# Side-chain replacements in a nanobody against a spectrin domain

The target is the calponin-homology (CH) domain of human spectrin beta chain, non-erythrocytic 1.

Target sequence: KSAKDALLLWCQMKTAGYPNVNIHNFTTSWRDGMAFNALIHKHRPDLIDFDKLKKSNAHYNLQNAFNLAEQHLGLTKLLDPEDISVDHPDEKSIITYVVTYYHYFS

Starting nanobody, numbered sequentially along the chain: EVQLVESGGGLVQPGGSLRLSCAASGFILGLWTTSWVRQAPGKGLEWIGRIDFFDGTNYNPSLKSLVTISRDNSKNTLYLQMNSLRAEDTATYYCARTDGFTYELAYWGQGTTVTVSS

Modelled complex:
């Protein structure tokens, strides 16, 4: 079992039951920003009104998660929305950033 | 709780090889950057190297040709392979987990002692 598989499982377990969130990779599953917000909301529901987020608002969702994670959790903004809201976002970049969520919340 | 337990130390002759192990519990080893560090008797700590999430390794340049760090995620165990050992490699060897991206060593094992002597 690889470290990537362990991180993927953690993400899946933490976001179980979240609408519009289906994490199955570290690329396309993250481009609409819902997964990042779900992880933050799972651990800090006070920071995000998840029910008001729309899957179609990728740039807003991404910016919201990255800003809140930096402002409230101290996590450096390693990603920009324009790099993630694309057809083939970079896997290593997403994993590197999501690992910071795992380190903070685990 | 986070624990690291080193093993595999002992007496080895100059020129020999030895593989040290570090068993981790309380965390998933492969999701953290971990390091090997040593302390020769009466000396300060000397960083040996690290392995990160992507299996990337970085080594102390003075030790690079003599050591290899690896990890077995199925056993949650870190390894240090040492070759061409010299008397100056006599030390207590520690594995340590860093605190994410700062590379500060936050959790340490008890150490395992390697003696290189004829």
């Amino acid at each position: 079992k690889s470290a990537k598989d362990a991180l993927l499982l953690w993400c899946q377990m933490k976001t179980a039951g979240y609408p519009n969130v289906n994490i199955h990779n570290f690329t396309t599953s993250w481009r609409d920003g819902m997964a990042f917000n779900a992880l933050i909301h799972k651990h800090r529901p006070d920071l995000i009104d998840f029910d008001k987020l729309k899957k179609s608002n990728a740039h807003y969702n991404l910016q919201n998660a990255f800003n809140l994670a930096e402002q409230h959790l101290g996590l450096t903004k390693l990603l920009d929305p324009e790099d993630i809201s694309v057809d083939h976002p970079d896997e290593k970049s997403i994993i590197t950033y999501v690992v910071t969520y795992y380190h903070y919340f685990s | 709780e986070v624990q690291l337990v080193e093993s595999g130390g002992g007496l080895v002759q100059p020129g020999g090889s030895l593989r040290l192990s570090c068993a981790a519990s309380g965390f998933i080893l492969g999701l953290w950057t971990t390091s090997w560090v040593r302390q020769a008797p009466g000396k300060g700590l000397e960083w040996i190297g690290r392995i990160d999430f992507f299996d990337g390794t970085n080594y102390n340049p003075s030790l690079k040709s003599l050591v290899t760090i690896s990890r077995d995620n199925s056993k949650n165990t870190l390894y240090l392979q040492m070759n061409s050992l010299r008397a100056e490699d006599t030390a207590t060897y520690y594995c340590a987990r860093t605190d994410g991206f700062t590379y500060e060593l936050a959790y340490w094992g008890q150490g395992t002692t390697v003696t290189v002597s004829s």

Every structure and outcome here is computed, and none comes from a laboratory measurement.

## p.Phe54Asp

Does p.Phe54Asp, in the binder's CDR2, strengthen its hold on the target? No, predicted binding gets weaker.

Phe54 rests against target Lys92 and Ile95, whereas the aspartate variant cannot be placed reliably. A short, charged side chain probably cannot cover this surface as a ring does. The starting design remains the template, meaning the best design so far, on which each step is made.

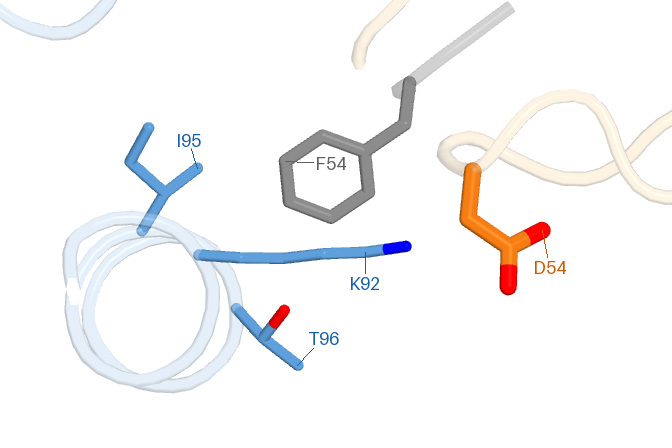
Close-up of p.Phe54Asp, with the old side chain gray, the new one orange, and target Lys92, Ile95 and Thr96 blue. These views use one predicted model apiece and draw its polar contacts as dashes; the text counts only contacts that most of the models share.

## p.Phe54Gln

The p.Phe54Gln variant binds better than the template: agree or disagree? Disagree; it is predicted to bind worse.

The ring's contacts with target Lys92 and Ile95 again give way to an uncertain pose. Glutamine is neutral, so charge alone seems not to be the problem. Phe54 stays.

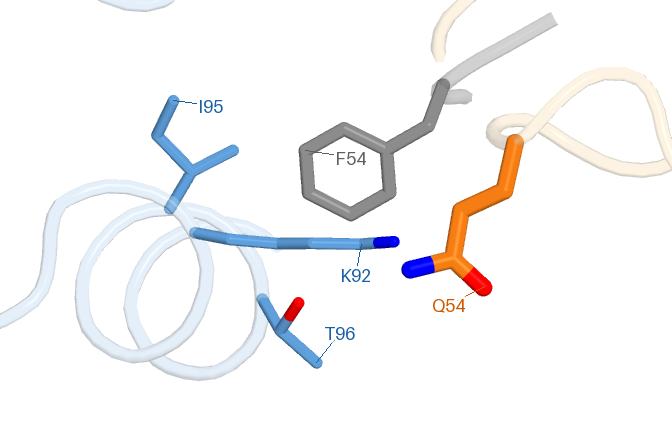
The p.Phe54Gln replacement beside target Lys92, Ile95 and Thr96.

## p.Leu31Val

Consider p.Leu31Val, in CDR1. Does it raise, lower or preserve binding? It roughly preserves predicted binding.

Leucine touches target Ala3, Leu7 and Tyr102, while valine meets Val99 and Tyr102. Both are hydrophobic and make a backbone hydrogen bond to target His103, which may explain the tie. The template keeps Leu31.

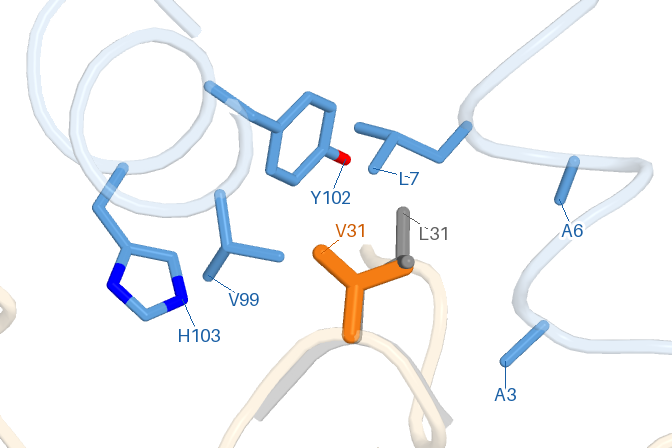
The p.Leu31Val replacement among target Ala3, Ala6, Leu7, Val99, Tyr102 and His103.

## p.Gly30Met

Is the CDR1 variant p.Gly30Met a stronger binder than the template? Yes, it is modelled as stronger.

Glycine only grazes target Ala3, but methionine lies against both Ser2 and Ala3. Binder Leu31 also takes over from Ile28 in contacting target Ala6. The long, flexible side chain plausibly covers surface that glycine leaves bare. Met30 joins the template.

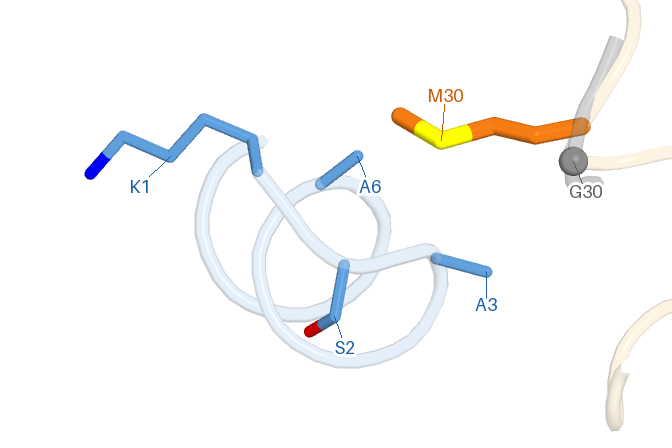
The p.Gly30Met replacement near target Lys1, Ser2, Ala3 and Ala6.

## p.Trp32Phe

Does p.Trp32Phe, in CDR1, tighten the binder's grip? No, computed binding gets far weaker.

Trp32 leans on Tyr102 and His103 in a target helix, and with phenylalanine no dependable pose emerges. Being aromatic is apparently not enough, and the broader indole may be needed to span these residues. Trp32 stays.

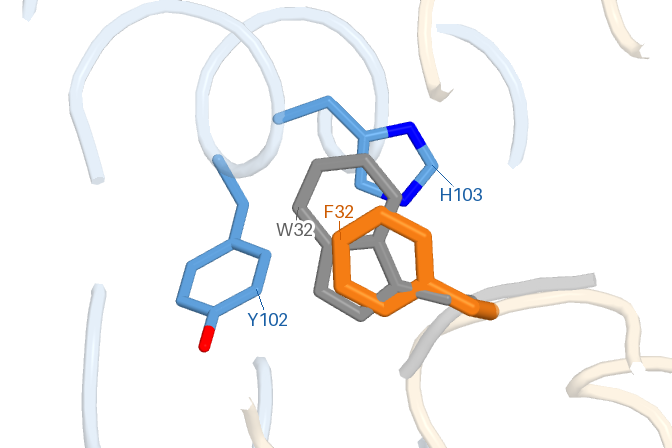
The p.Trp32Phe replacement with target Tyr102 and His103.

## p.Phe54Glu

The p.Phe54Glu variant outdoes the template: agree or disagree? Disagree; it is expected to bind far worse.

Glutamate could in principle pair with target Lys92, yet the binder's placement becomes uncertain. Any such attraction seems a poor trade for the ring's nonpolar contact with Lys92 and Ile95. The template is unchanged.

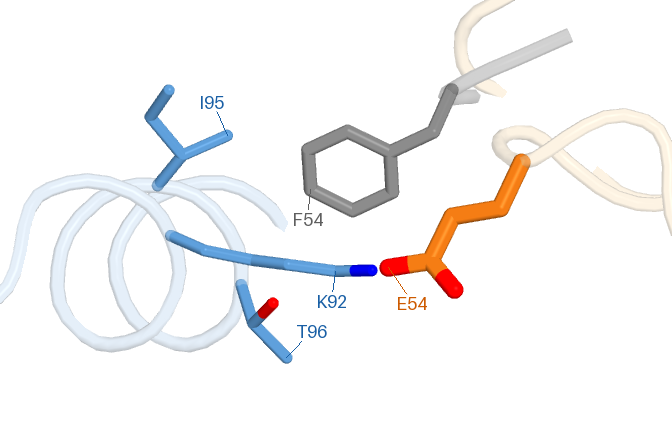
The p.Phe54Glu replacement beside target Lys92, Ile95 and Thr96.

## p.Phe101Gln

Consider p.Phe101Gln, in CDR3. Does binding rise, fall or hold? Predicted binding rises.

Phe101 sits against target Thr100, whereas glutamine settles against target Tyr104. The binder's Tyr103 also gains a hydrogen bond to the target's His103. A slimmer polar side chain may let the loop seat better, so the benefit could be partly indirect. Gln101 is carried forward.

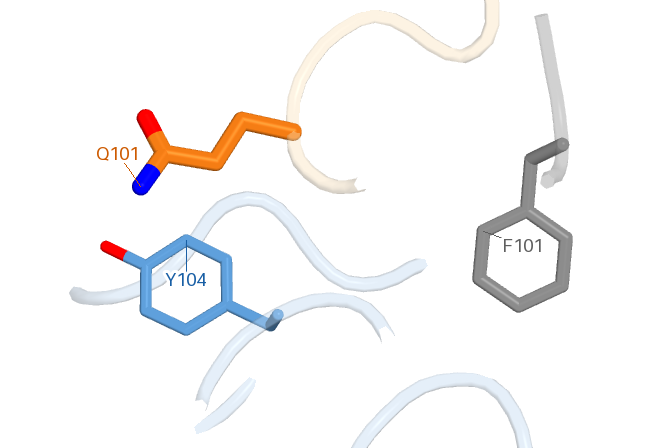
The p.Phe101Gln replacement by target Tyr104, with the old binder laid onto the new pose.

## p.Trp32Phe with Gln101 present

Is p.Trp32Phe a stronger binder than this updated template? No, it is predicted to be far weaker.

Tryptophan here contacts target Ser106 as well as Tyr102 and His103, and phenylalanine again leaves the pose unresolved. The altered CDR3 does not appear to make up for the smaller ring, and Trp32 remains.

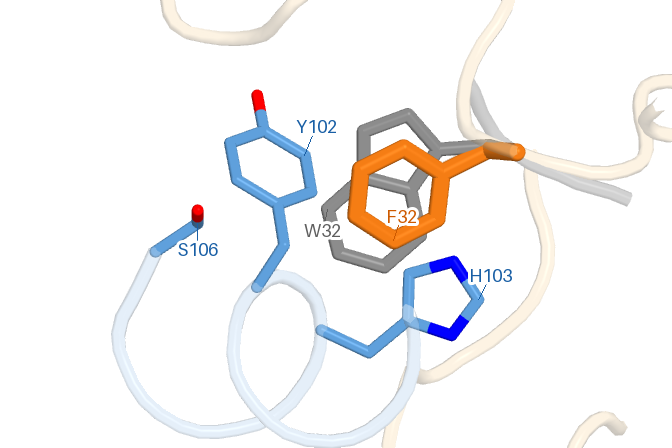
The p.Trp32Phe replacement with target Tyr102, His103 and Ser106.

## p.Gly100Gln

Does p.Gly100Gln, in CDR3, strengthen binding? No, modelled binding stays roughly where it was.

Glycine skims target His103 and Tyr104, and glutamine merely brushes His103. Binder Gln101 trades its contact with target Tyr104 for a hydrogen bond to target Thr76, while binder Tyr103 loses its hydrogen bond. These and other shifts may cancel out. The template keeps Gly100.

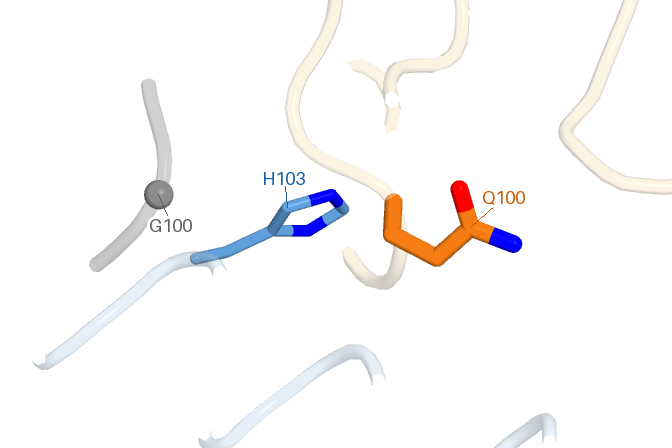
The p.Gly100Gln replacement by target His103, with the old binder laid onto the new pose.

## p.Met30Leu

The p.Met30Leu variant is a better binder than the template: agree or disagree? Disagree; its computed binding is worse.

Methionine now stretches along target Lys1, Ser2 and Ala3, but leucine retains only Ala3. Binder Asn73 picks up Lys1, including a hydrogen bond to its backbone, apparently without making good the loss. Reach probably matters here, since neither glycine nor branched leucine extends as far. Met30 stays.

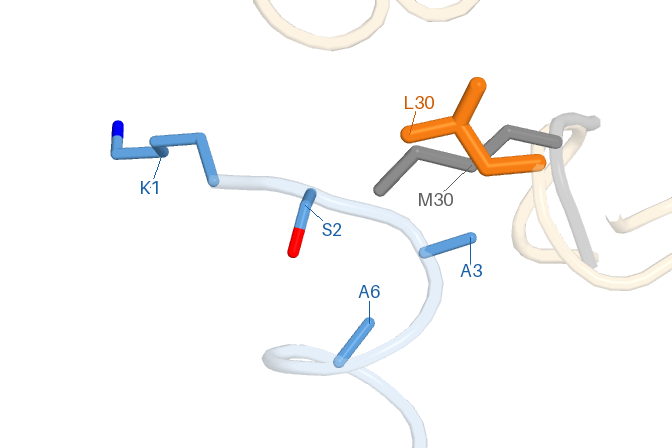
The p.Met30Leu replacement near target Lys1, Ser2, Ala3 and Ala6.

## p.Phe54Gln with Met30 and Gln101 present

Consider p.Phe54Gln on the current template. Does it raise, lower or preserve binding? It lowers predicted binding.

Glutamine gives up target Lys92 and Ile95 for a glancing touch on Thr96. Neighbouring binder Phe53 also loses target Ala3, Leu7 and Ile95, although CDR1 gains contacts. This suggests that Phe54 helps seat its neighbour, and the template retains it.

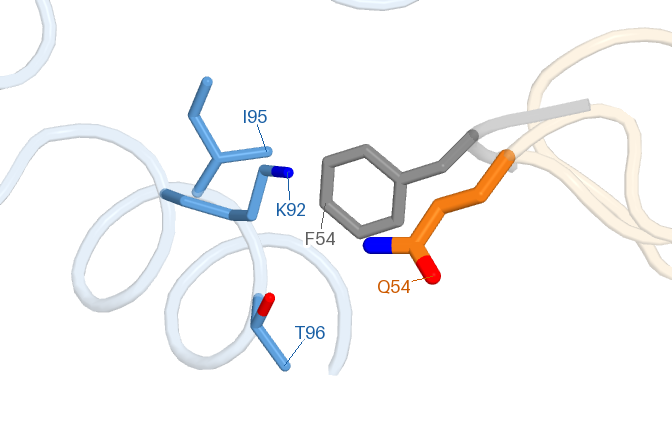
The p.Phe54Gln replacement with target Lys92, Ile95 and Thr96.

## p.Gly56Asp

Is the CDR2 variant p.Gly56Asp a stronger binder than the template? Yes, it is expected to be stronger.

Glycine has no consistent contact with the target, while aspartate forms a salt bridge with target Lys92. Unlike an acid at binder position 54, this one complements the lysine without sacrificing a ring, which likely explains the gain. Asp56 enters the template.

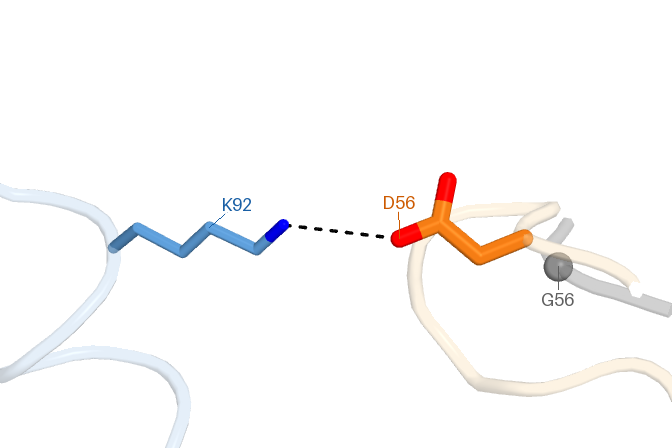
The p.Gly56Asp replacement beside target Lys92.

## p.Phe54Asp with Asp56 present

Does p.Phe54Asp strengthen the hold of this template? No, predicted binding becomes far weaker.

Without the ring against target Lys92 and Ile95, the binder has no trustworthy placement. Lost nonpolar contact is again the likely cause, perhaps compounded by repulsion from binder Asp56. Phe54 is kept.

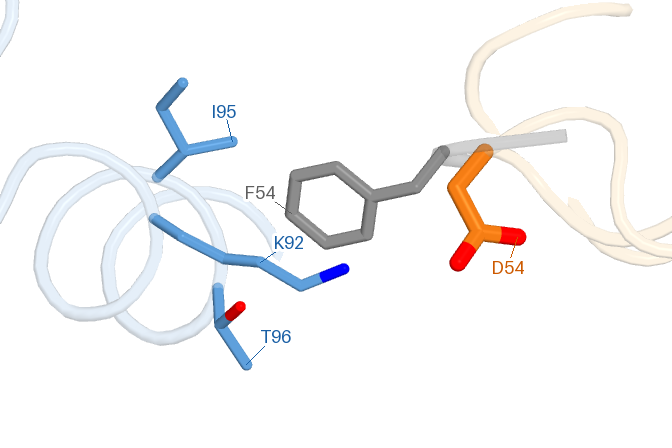
The p.Phe54Asp replacement near target Lys92, Ile95 and Thr96.

## p.Phe54Leu

The p.Phe54Leu variant binds better than the template: agree or disagree? Disagree; it is modelled as binding worse.

Leucine loses target Ile95 and scarcely reaches Lys92, and the salt bridge from binder Asp56 disappears. Binder Trp32 gains contacts, seemingly too little to compensate. Position 54 appears to need the ring's size and shape as well as its hydrophobicity. The template stands.

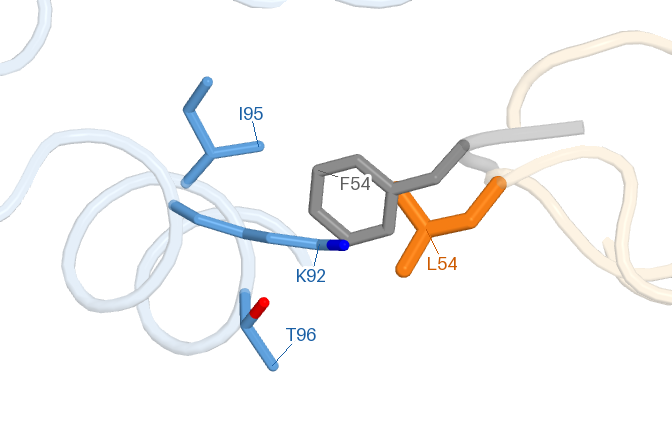
The p.Phe54Leu replacement beside target Lys92, Ile95 and Thr96.

## p.Phe53Leu

Consider p.Phe53Leu, in CDR2. Does it raise, lower or preserve binding? It raises computed binding.

Phenylalanine contacts target Ala3, Lys4, Leu7, Ile95 and Val99, while the smaller, still hydrophobic leucine keeps only Val99. The contacts do not explain this improvement. Leu53 is carried forward.

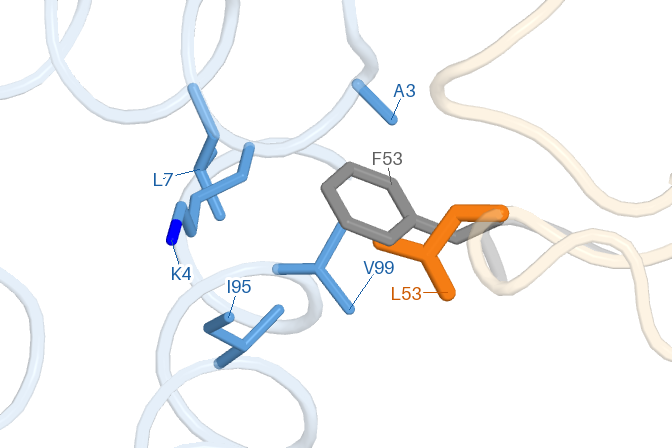
The p.Phe53Leu replacement among target Ala3, Lys4, Leu7, Ile95 and Val99.

## The resulting design

The highest-ranked design combines p.Gly30Met, p.Phe53Leu, p.Gly56Asp and p.Phe101Gln. It is predicted to bind far better than the starting nanobody, with moderate confidence in the modelled interface.

Final sequence: EVQLVESGGGLVQPGGSLRLSCAASGFILMLWTTSWVRQAPGKGLEWIGRIDLFDDTNYNPSLKSLVTISRDNSKNTLYLQMNSLRAEDTATYYCARTDGQTYELAYWGQGTTVTVSS

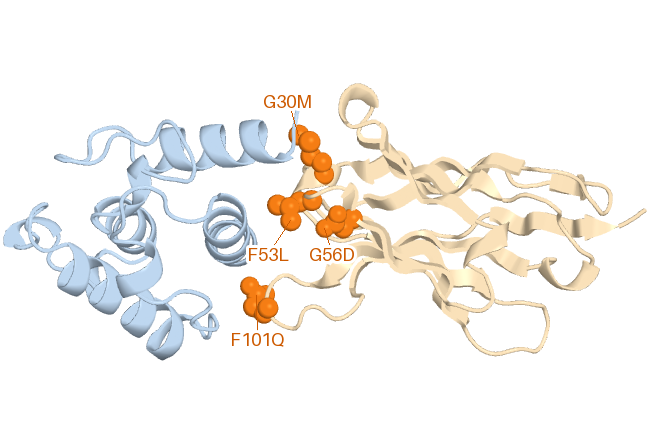
The whole final complex, with the target pale blue, the binder pale orange, and side chains that differ from the start as orange spheres.

## What this target wants from a binder

In CDR1, the predictions favor a long, flexible Met30 along target Lys1 to Ala3, and the broad ring of Trp32 against target Tyr102 and His103. Binder position 31 accepts leucine or valine, with its backbone hydrogen bonding to target His103.

In CDR2, they favor Leu53 on target Val99, aromatic Phe54 on target Lys92 and Ile95, and acidic Asp56 paired with that same lysine. In CDR3, they prefer polar Gln101, lying against target Tyr104, to phenylalanine, while glutamine at binder position 100 offers no clear gain.

The predictions argue against glycine or leucine at binder position 30, phenylalanine at 32, and aspartate, glutamate, glutamine or leucine at 54. The largest predicted losses come from shrinking the ring of Trp32 or replacing Phe54 with an acid.